User: My target is a TNase-like domain-containing protein from Chloroflexota: MRLTIAITVFTALLVACSSDNSTATPTHSEPAIGPGPPQTVINCAGCPLVDVTRVIDGDTVDTSAGRVRFYGVDTPERGEACFSEATAATENLAGGQVRLEDGPRLTDNFSRRLAYVYDAAGNSIDVQLVAGGYARAWTQDGQHRDVLVTLERSARENEAGCLWG

My starting minibinder is: MDEEDLPAVIFTLARIILNRLEASASPSQKKEIKKLLALVSKLDPGSEENVKEVIKIAKKAAKTGKGSSEPEQFIKVIESLWKKYKEKEKQ

Computed backbone of the complex, before any changes:
Amino acid sequence: MRLTIAITVFTALLVACSSDNSTATPTHSEPAIGPGPPQTVINCAGCPLVDVTRVIDGDTVDTSAGRVRFYGVDTPERGEACFSEATAATENLAGGQVRLEDGPRLTDNFSRRLAYVYDAAGNSIDVQLVAGGYARAWTQDGQHRDVLVTLERSARENEAGCLWG
Amino acid sequence: MDEEDLPAVIFTLARIILNRLEASASPSQKKEIKKLLALVSKLDPGSEENVKEVIKIAKKAAKTGKGSSEPEQFIKVIESLWKKYKEKEKQ
């Protein structure tokens, strides 16, 4: 078991040993450090939490707050290559609960709720789908559009995932 | 998007890698990963030395991940973003 190597590197700097017992669990890091210069773009540990009742496909889930279409991504449609892989990625990333962040449009043209989607710890699922090569970025609008477009370009250049591999 | 934002995107991806490893880690590994997450949250992405340190942390963490190739794919994205940032900074 090789756990000593990767962790030892950081001991030279870290000494905060006493506060490891207080955290309720995964890094729902409190907003104690506000969003200064953009060090935590597309992260929302404080966004409202809802239960996931069903994953429909890679960019659509049913929740206790209704059906949600992911704001920042387009995943393959049923019958297209990568559909099953993108759906499975969203199932794995979402788990049983997600957090929702509104964009500038609250619903799409089919009256589905639009939201950027995060896991319970506040990590963007939109980001992970794009960076992992399961989704294209939504290019029309949204406060996270530019970051997601940049991530898609990088994922494509690096032949990531089922979309670009 | 401004290249000035690329370090923050790198930090976001690095935190994602650490969080995913934490989810499957043993209790002692979870404790160490939480210390790394706390460090990353305190580092200012405006410092090139801090960005290099975060990339180093993320790369070592991704190599210890078993079986899944997704963390290593995120490392490739991180490295591409860093190159883009550094190329812009030269001029």

How does it sit?

Advisor: All structures and binding outcomes here are computed, not measured. On binder helix 1, Val9 meets target Val147 and Leu151, and Ile16 lies against target Asn123, Val127 and Gln128, while binder Thr12, Asn19 and Arg20 supply hydrogen bonds. Helix 4 covers target Ala131, Ser154 and Asn158. This design is the template until a better one replaces it.

User: Binder Arg20 hydrogen-bonds to target Gln128; binder Lys37 and Lys60 make no lasting contact. Do Arg20 to Lys, Lys37's neighbour aside, and the rest help? To be exact, position 37 is leucine, and the changes are Arg20 to Lys, Leu37 to Lys and Lys60 to Val.

Advisor: No, the predicted binding is weaker. Lys20 only grazes target Leu93 and Gln128. The lost hydrogen bond may matter, though no change is isolated.

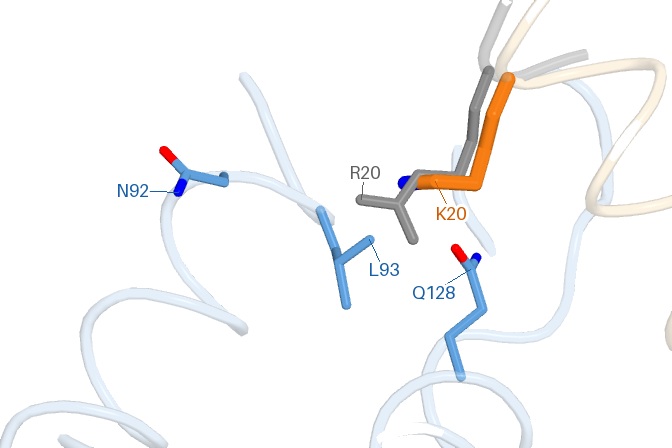
Arg20 to Lys near target Asn92, Leu93 and Gln128, with the old side chain gray, the new orange and the target blue. Dashes in these pictures mark polar contacts in a single prediction; the text counts only contacts that most of the models share.

User: Met1 rests on target Asp146, Val147 and Thr150; binder Glu32 has no steady partner. Does Met1 to Tyr with Glu32 to Ile gain or lose affinity?

Advisor: It loses predicted affinity. Tyr1 meets target Thr150 and Arg153. The binder shifts, bringing its Asp5 near target Asp146, where like charges may repel.

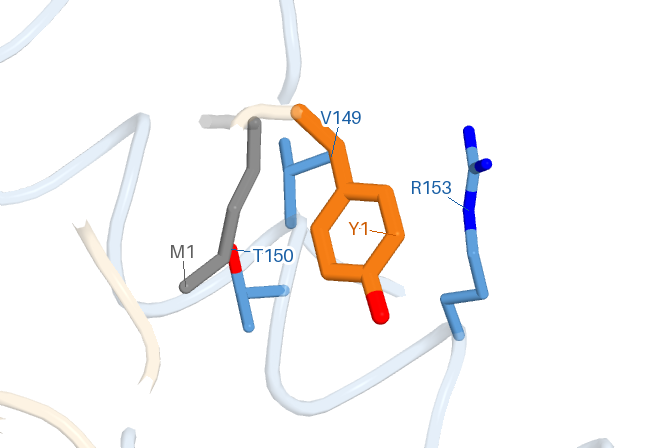
Met1 to Tyr near target Val149, Thr150 and Arg153.

User: How does Met1 to Gln alone affect complex formation?

Advisor: It is predicted to have little effect. Gln1 leaves the target while binder Glu4 hydrogen-bonds to target Thr150, perhaps compensating.

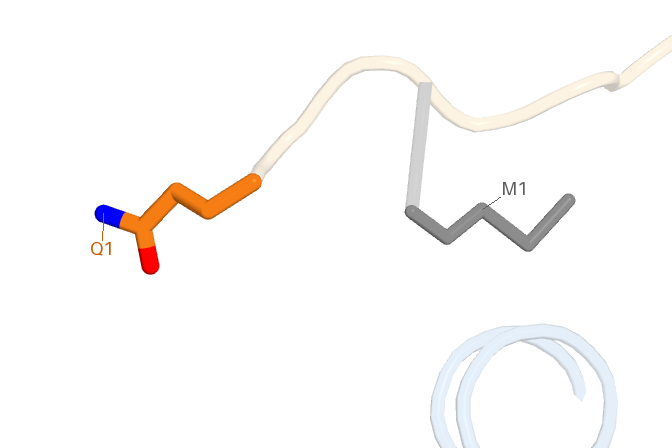
Met1 to Gln, with no target residue close enough to draw.

User: Phe74 lies against target Gln128 and Ala131. Before I order Phe74 to Tyr, does it hurt binding?

Advisor: Yes, modelled binding suffers badly. Tyr74 hydrogen-bonds to the backbone of target Gln128, but the binder moves and its Arg20 loses its bond to that residue, possibly a poor exchange.

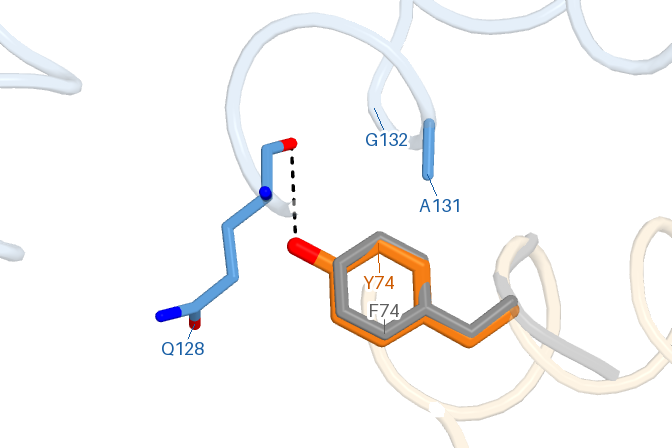
Phe74 to Tyr near target Gln128, Ala131 and Gly132.

User: In the binder, Ala8 skims target residues 39–41, Thr12 hydrogen-bonds to target Val41's backbone, and Leu36 has no partner. Do Ala8 to Asp, Thr12 to Asn and Leu36 to Phe make a stronger binder?

Advisor: No, a far weaker one is predicted. Of the new residues, only Asn12 even brushes the target, at Ile42. Losing the backbone bond may loosen the hold on that loop.

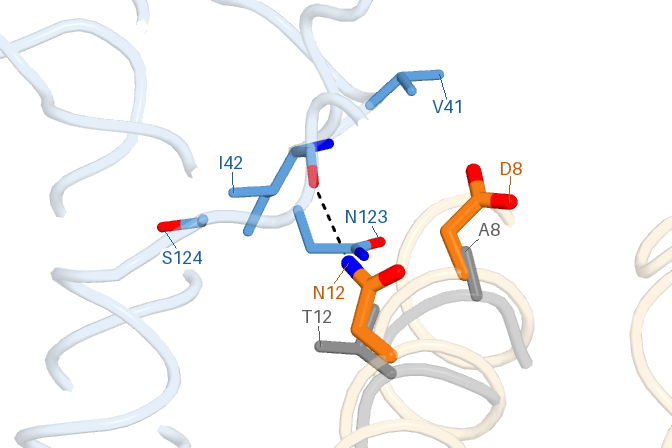
Thr12 to Asn and Ala8 to Asp near target Val41, Ile42, Asn123 and Ser124.

User: Do Asp5 to Leu, Leu39 to Asn and Phe74 to Met gain or lose affinity? Only Phe74 has steady contacts beforehand.

Advisor: Computed affinity falls. Leu5 reaches target Asp146, but Met74 loses the ring's packing and binder Arg20 its hydrogen bond, which may outweigh that gain.

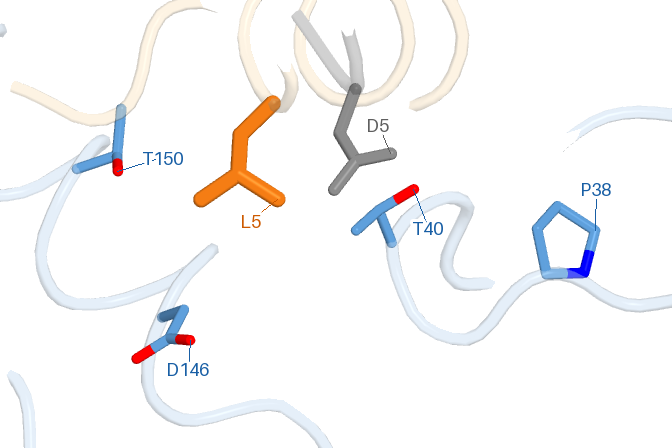
Asp5 to Leu near target Pro38, Thr40, Asp146 and Thr150.

User: Arg15 has no lasting contact. Predict the effect of Arg15 to Ala on complex formation.

Advisor: It is expected to stay about the same. Ala15 merely grazes target Val41 and Asn123, so the long side chain seems dispensable.

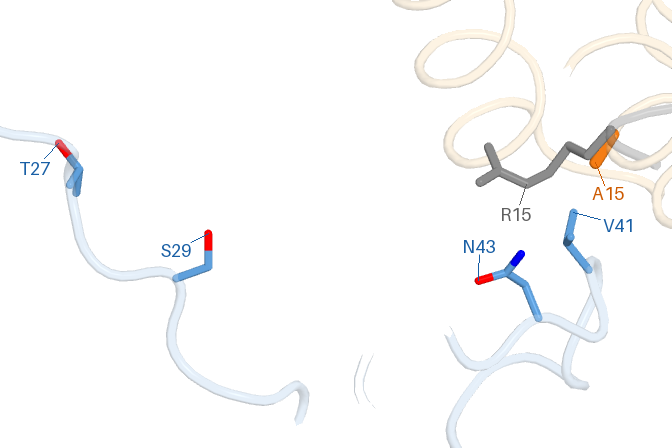
Arg15 to Ala near target Thr27, Ser29, Val41 and Asn43.

User: Lys76 leans on target Asn158. Does Lys76 to Met, with Glu32 to Lys off the interface, hurt binding?

Advisor: Yes, predicted binding suffers. Met76 keeps that contact, while binder Glu70 loses its hydrogen bond to target Tyr134. Which change is responsible is unclear.

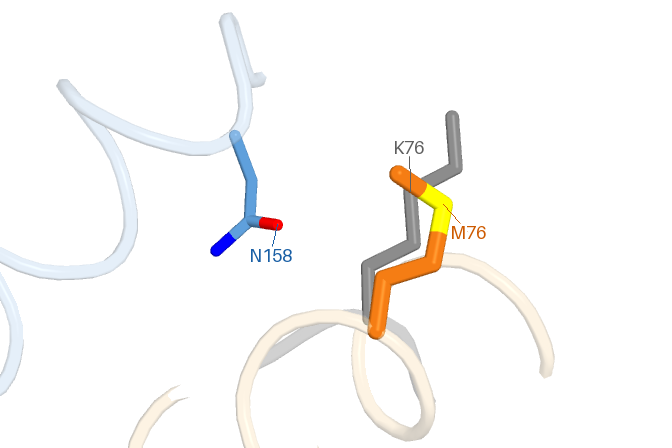
Lys76 to Met beside target Asn158.

User: Is a design with Ala8 to Thr, Lys60 to Glu and Phe74 to Tyr stronger? Of these, only Phe74 packs firmly beforehand.

Advisor: No, it is modelled as much weaker. Thr8 meets target Thr40 and Tyr74 keeps the ring's contacts, but the binder shifts. Tyrosine is the suspect, given its result alone.

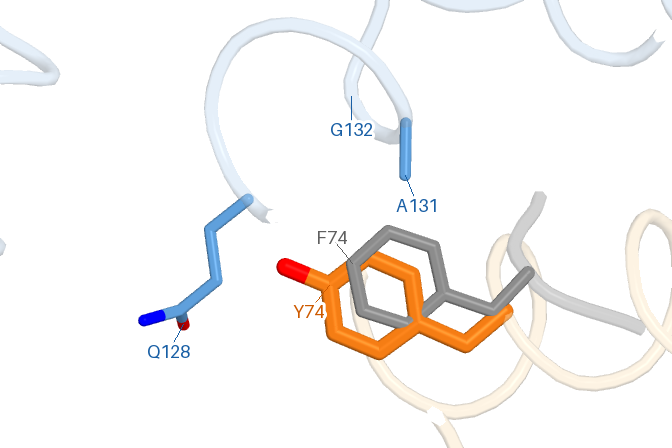
Phe74 to Tyr beside target Gln128, Ala131 and Gly132.

User: Thr12 to Val and Arg20 to Val replace the hydrogen-bond partners of target Val41 and Gln128. Is affinity gained or lost?

Advisor: Predicted affinity drops sharply. Val12 nestles against target Val41, Ile42 and Val127, while Val20 hardly reaches target Gln128. Nonpolar packing apparently cannot replace those bonds.

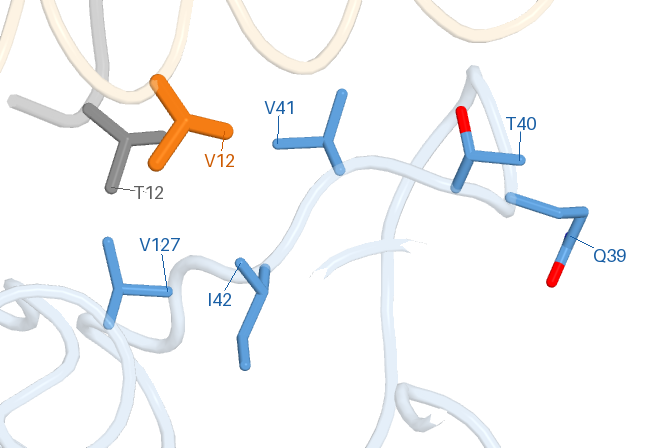
Thr12 to Val near target Val41, Ile42 and Val127.

User: Val77 touches target Ser154. What does Val77 to Ile do to complex formation?

Advisor: Complex formation is predicted to be favoured, and this becomes the template. Ile77 contacts target Ala131, Ser154 and Ala155, so its extra carbon probably fills space among these small residues.

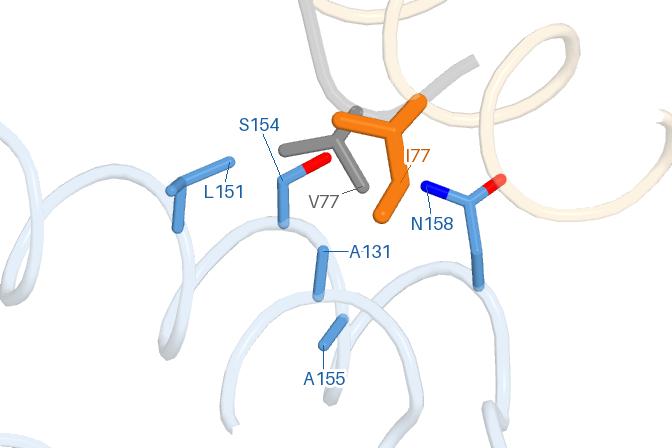
Val77 to Ile near target Ala131, Ser154 and Ala155.

User: Lys42, on binder helix 2, has no steady partner. Does Lys42 to Arg hurt binding?

Advisor: No, the prediction is essentially neutral, plausibly because Arg42 keeps the charge and also stays off the target.

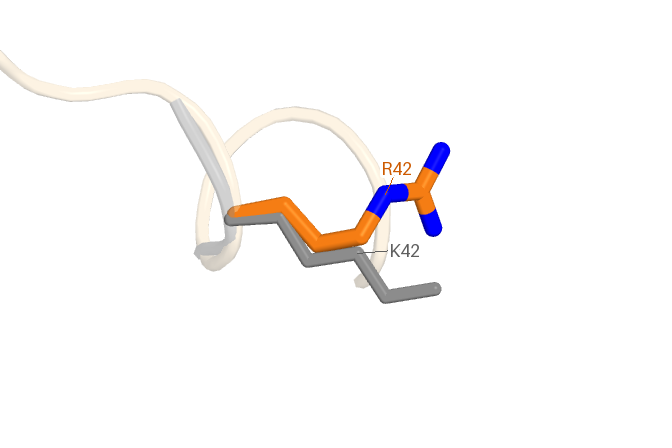
Lys42 to Arg, with no target residue close enough to draw.

User: Binder Arg15 now skims target Val41, Asn43 and Asn123, and binder Ile77 sits as described. Do Arg15 to Ala and Ile77 to Leu make a stronger binder?

Advisor: Yes, it is predicted to be stronger, and both enter the template. Leu77 meets target Ala131, Ser154 and Asn158, while binder Phe11 settles on target Thr40. Leucine's shape may fit better, since Ala15 was neutral earlier, but neither is isolated on this template.

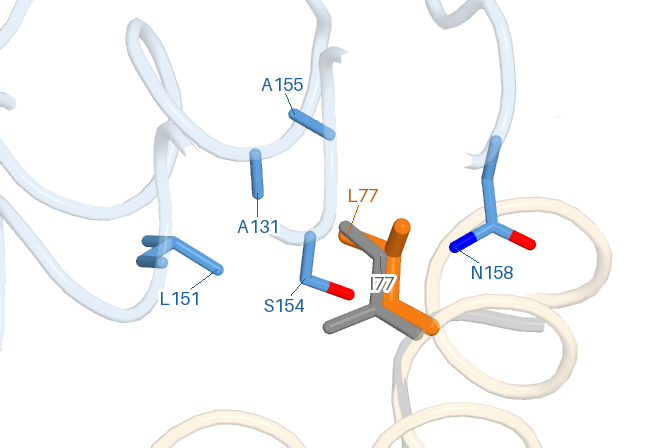
Ile77 to Leu near target Ala131, Ser154 and Asn158.

User: With Phe11 on target Thr40, does Phe11 to Ile gain or lose affinity?

Advisor: It loses a great deal of computed affinity. Ile11 touches target Val41 instead; a broad ring probably covers this loop better.

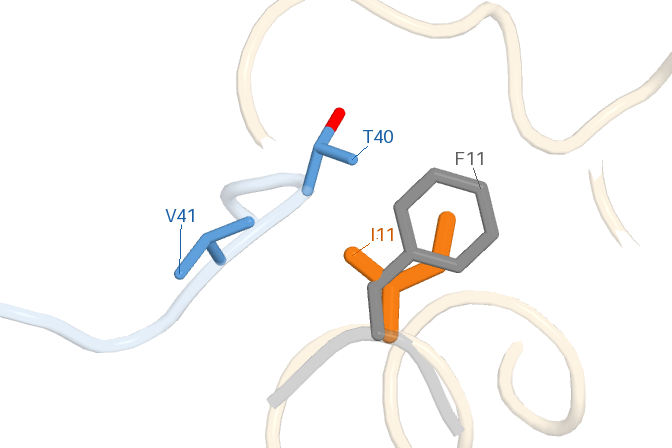
Phe11 to Ile near target Thr40 and Val41.

User: Met1 now rests on target Arg153; binder Leu43 has no partner. Predict complex formation with Met1 to Gln and Leu43 to Ser.

Advisor: Little difference is expected, so the template stays. Gln1 lets go and Ser43 only brushes target Pro37, suggesting that neither position carries much.

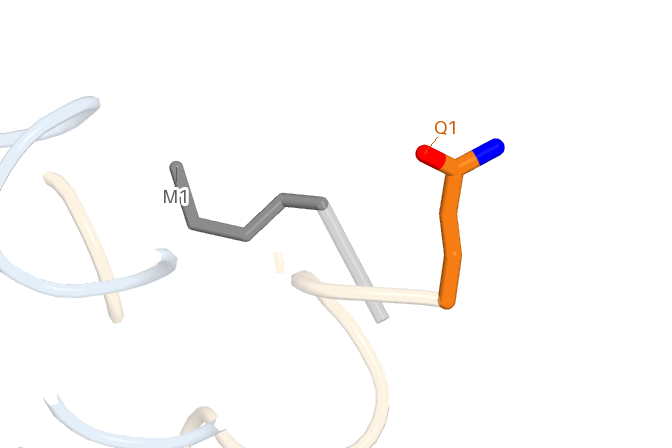
Met1 to Gln, with no target residue within drawing range.

User: Ala8 grazes target Thr40 and Val147. Before I order Ala8 to Thr, does it hurt binding?

Advisor: No, it is modelled as neutral. Thr8 packs against target Val147, apparently adding too little to matter.

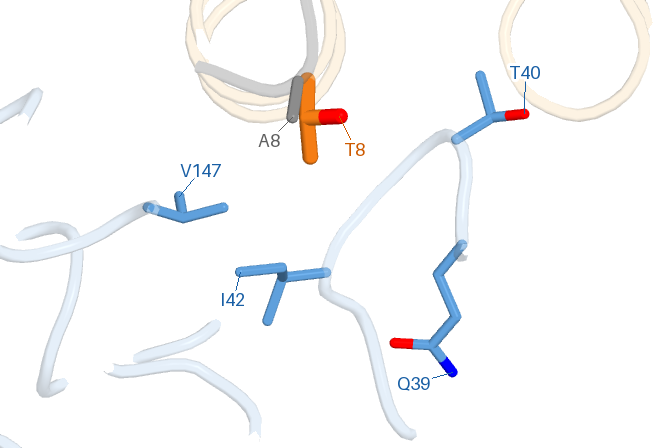
Ala8 to Thr near target Gln39, Thr40, Ile42 and Val147.

User: Binder Ala8 and Phe11 face target Thr40, and binder Leu77 the target's Ala131 patch. Do Ala8 to Val, Phe11 to Asn and Leu77 to Phe strengthen binding?

Advisor: No, predicted binding is far weaker. Val8 meets target Thr40 and Val147, Asn11 bonds to that threonine's backbone, and Phe77 reaches target Leu151 and Ala155. The missing ring at 11 or crowding at 77 could be responsible.

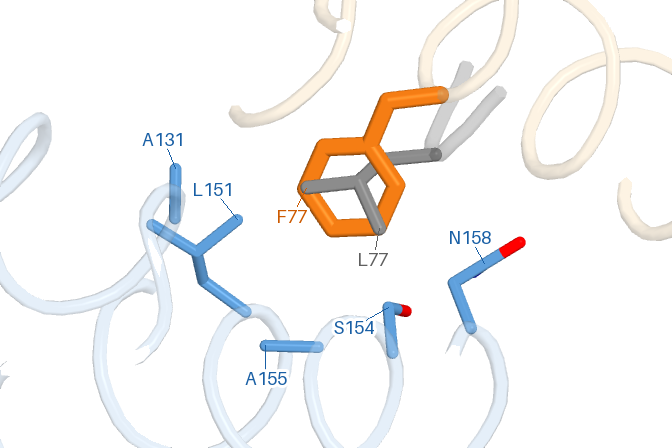
Leu77 to Phe near target Ala131, Leu151, Ala155 and Asn158.

User: Binder Met1 touches target Arg153, Pro7 skims target Thr40, and Phe74 rests on target Ala131. Do Met1 to Gln, Pro7 to Ile and Phe74 to Tyr gain or lose affinity?

Advisor: They gain predicted affinity and join the template. Gln1 and Ile7 have no steady partners, Tyr74 stays on target Ala131, and binder Ala8 now packs against target Val147. Contacts explain little here. Removing proline may steady helix 1, and binder Leu77 may help accommodate the previously harmful tyrosine.

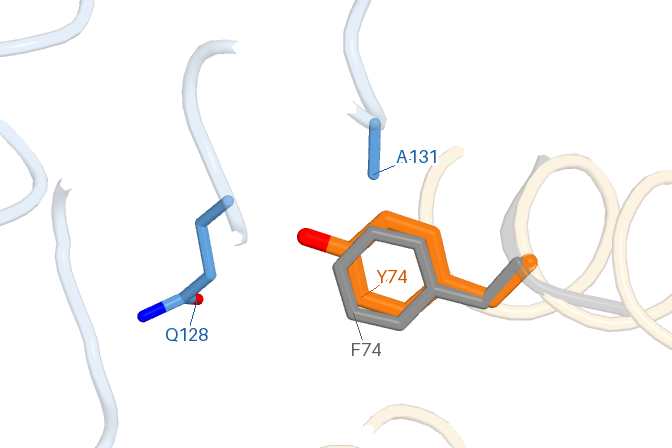
Phe74 to Tyr near target Gln128 and Ala131.

User: Which design is best overall?

Advisor: That last one, with a confidently modelled interface and far better predicted binding than the start: QDEEDLIAVIFTLAAIILNRLEASASPSQKKEIKKLLALVSKLDPGSEENVKEVIKIAKKAAKTGKGSSEPEQYIKLIESLWKKYKEKEKQ

It carries Gln1, Ile7, Ala15, Tyr74 and Leu77.

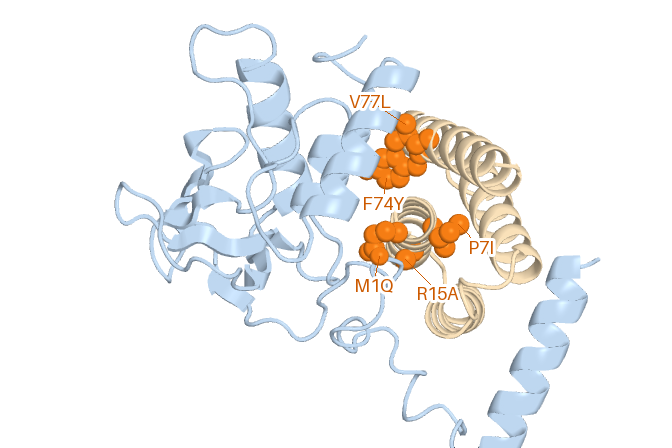
The final complex, target pale blue and binder pale orange, with changed side chains as orange spheres.

User: What does this target want from a binder?

Advisor: The predictions favour nonpolar packing flanked by hydrogen bonds. On binder helix 1, that means an aromatic Phe11 against the target's Thr40–Val41 loop, with aliphatic Val9 and Ile16 alongside, though those two are never varied. Binder Thr12 bonds to that loop's backbone, Asn19 to target Asn123, and Arg20 to target Gln128.

On helix 4, they favour leucine at 77, among target Ala131, Ser154 and Asn158, and a ring at 74, with tyrosine succeeding only in the final combination. Binder Ser80 hydrogen-bonds to target Asn158, and binder Lys84 forms a salt bridge with target Glu157.

They argue against removing the rings at binder positions 11 and 74 or the hydrogen bonds at 12 and 20, although only the loss at 11 is tested alone.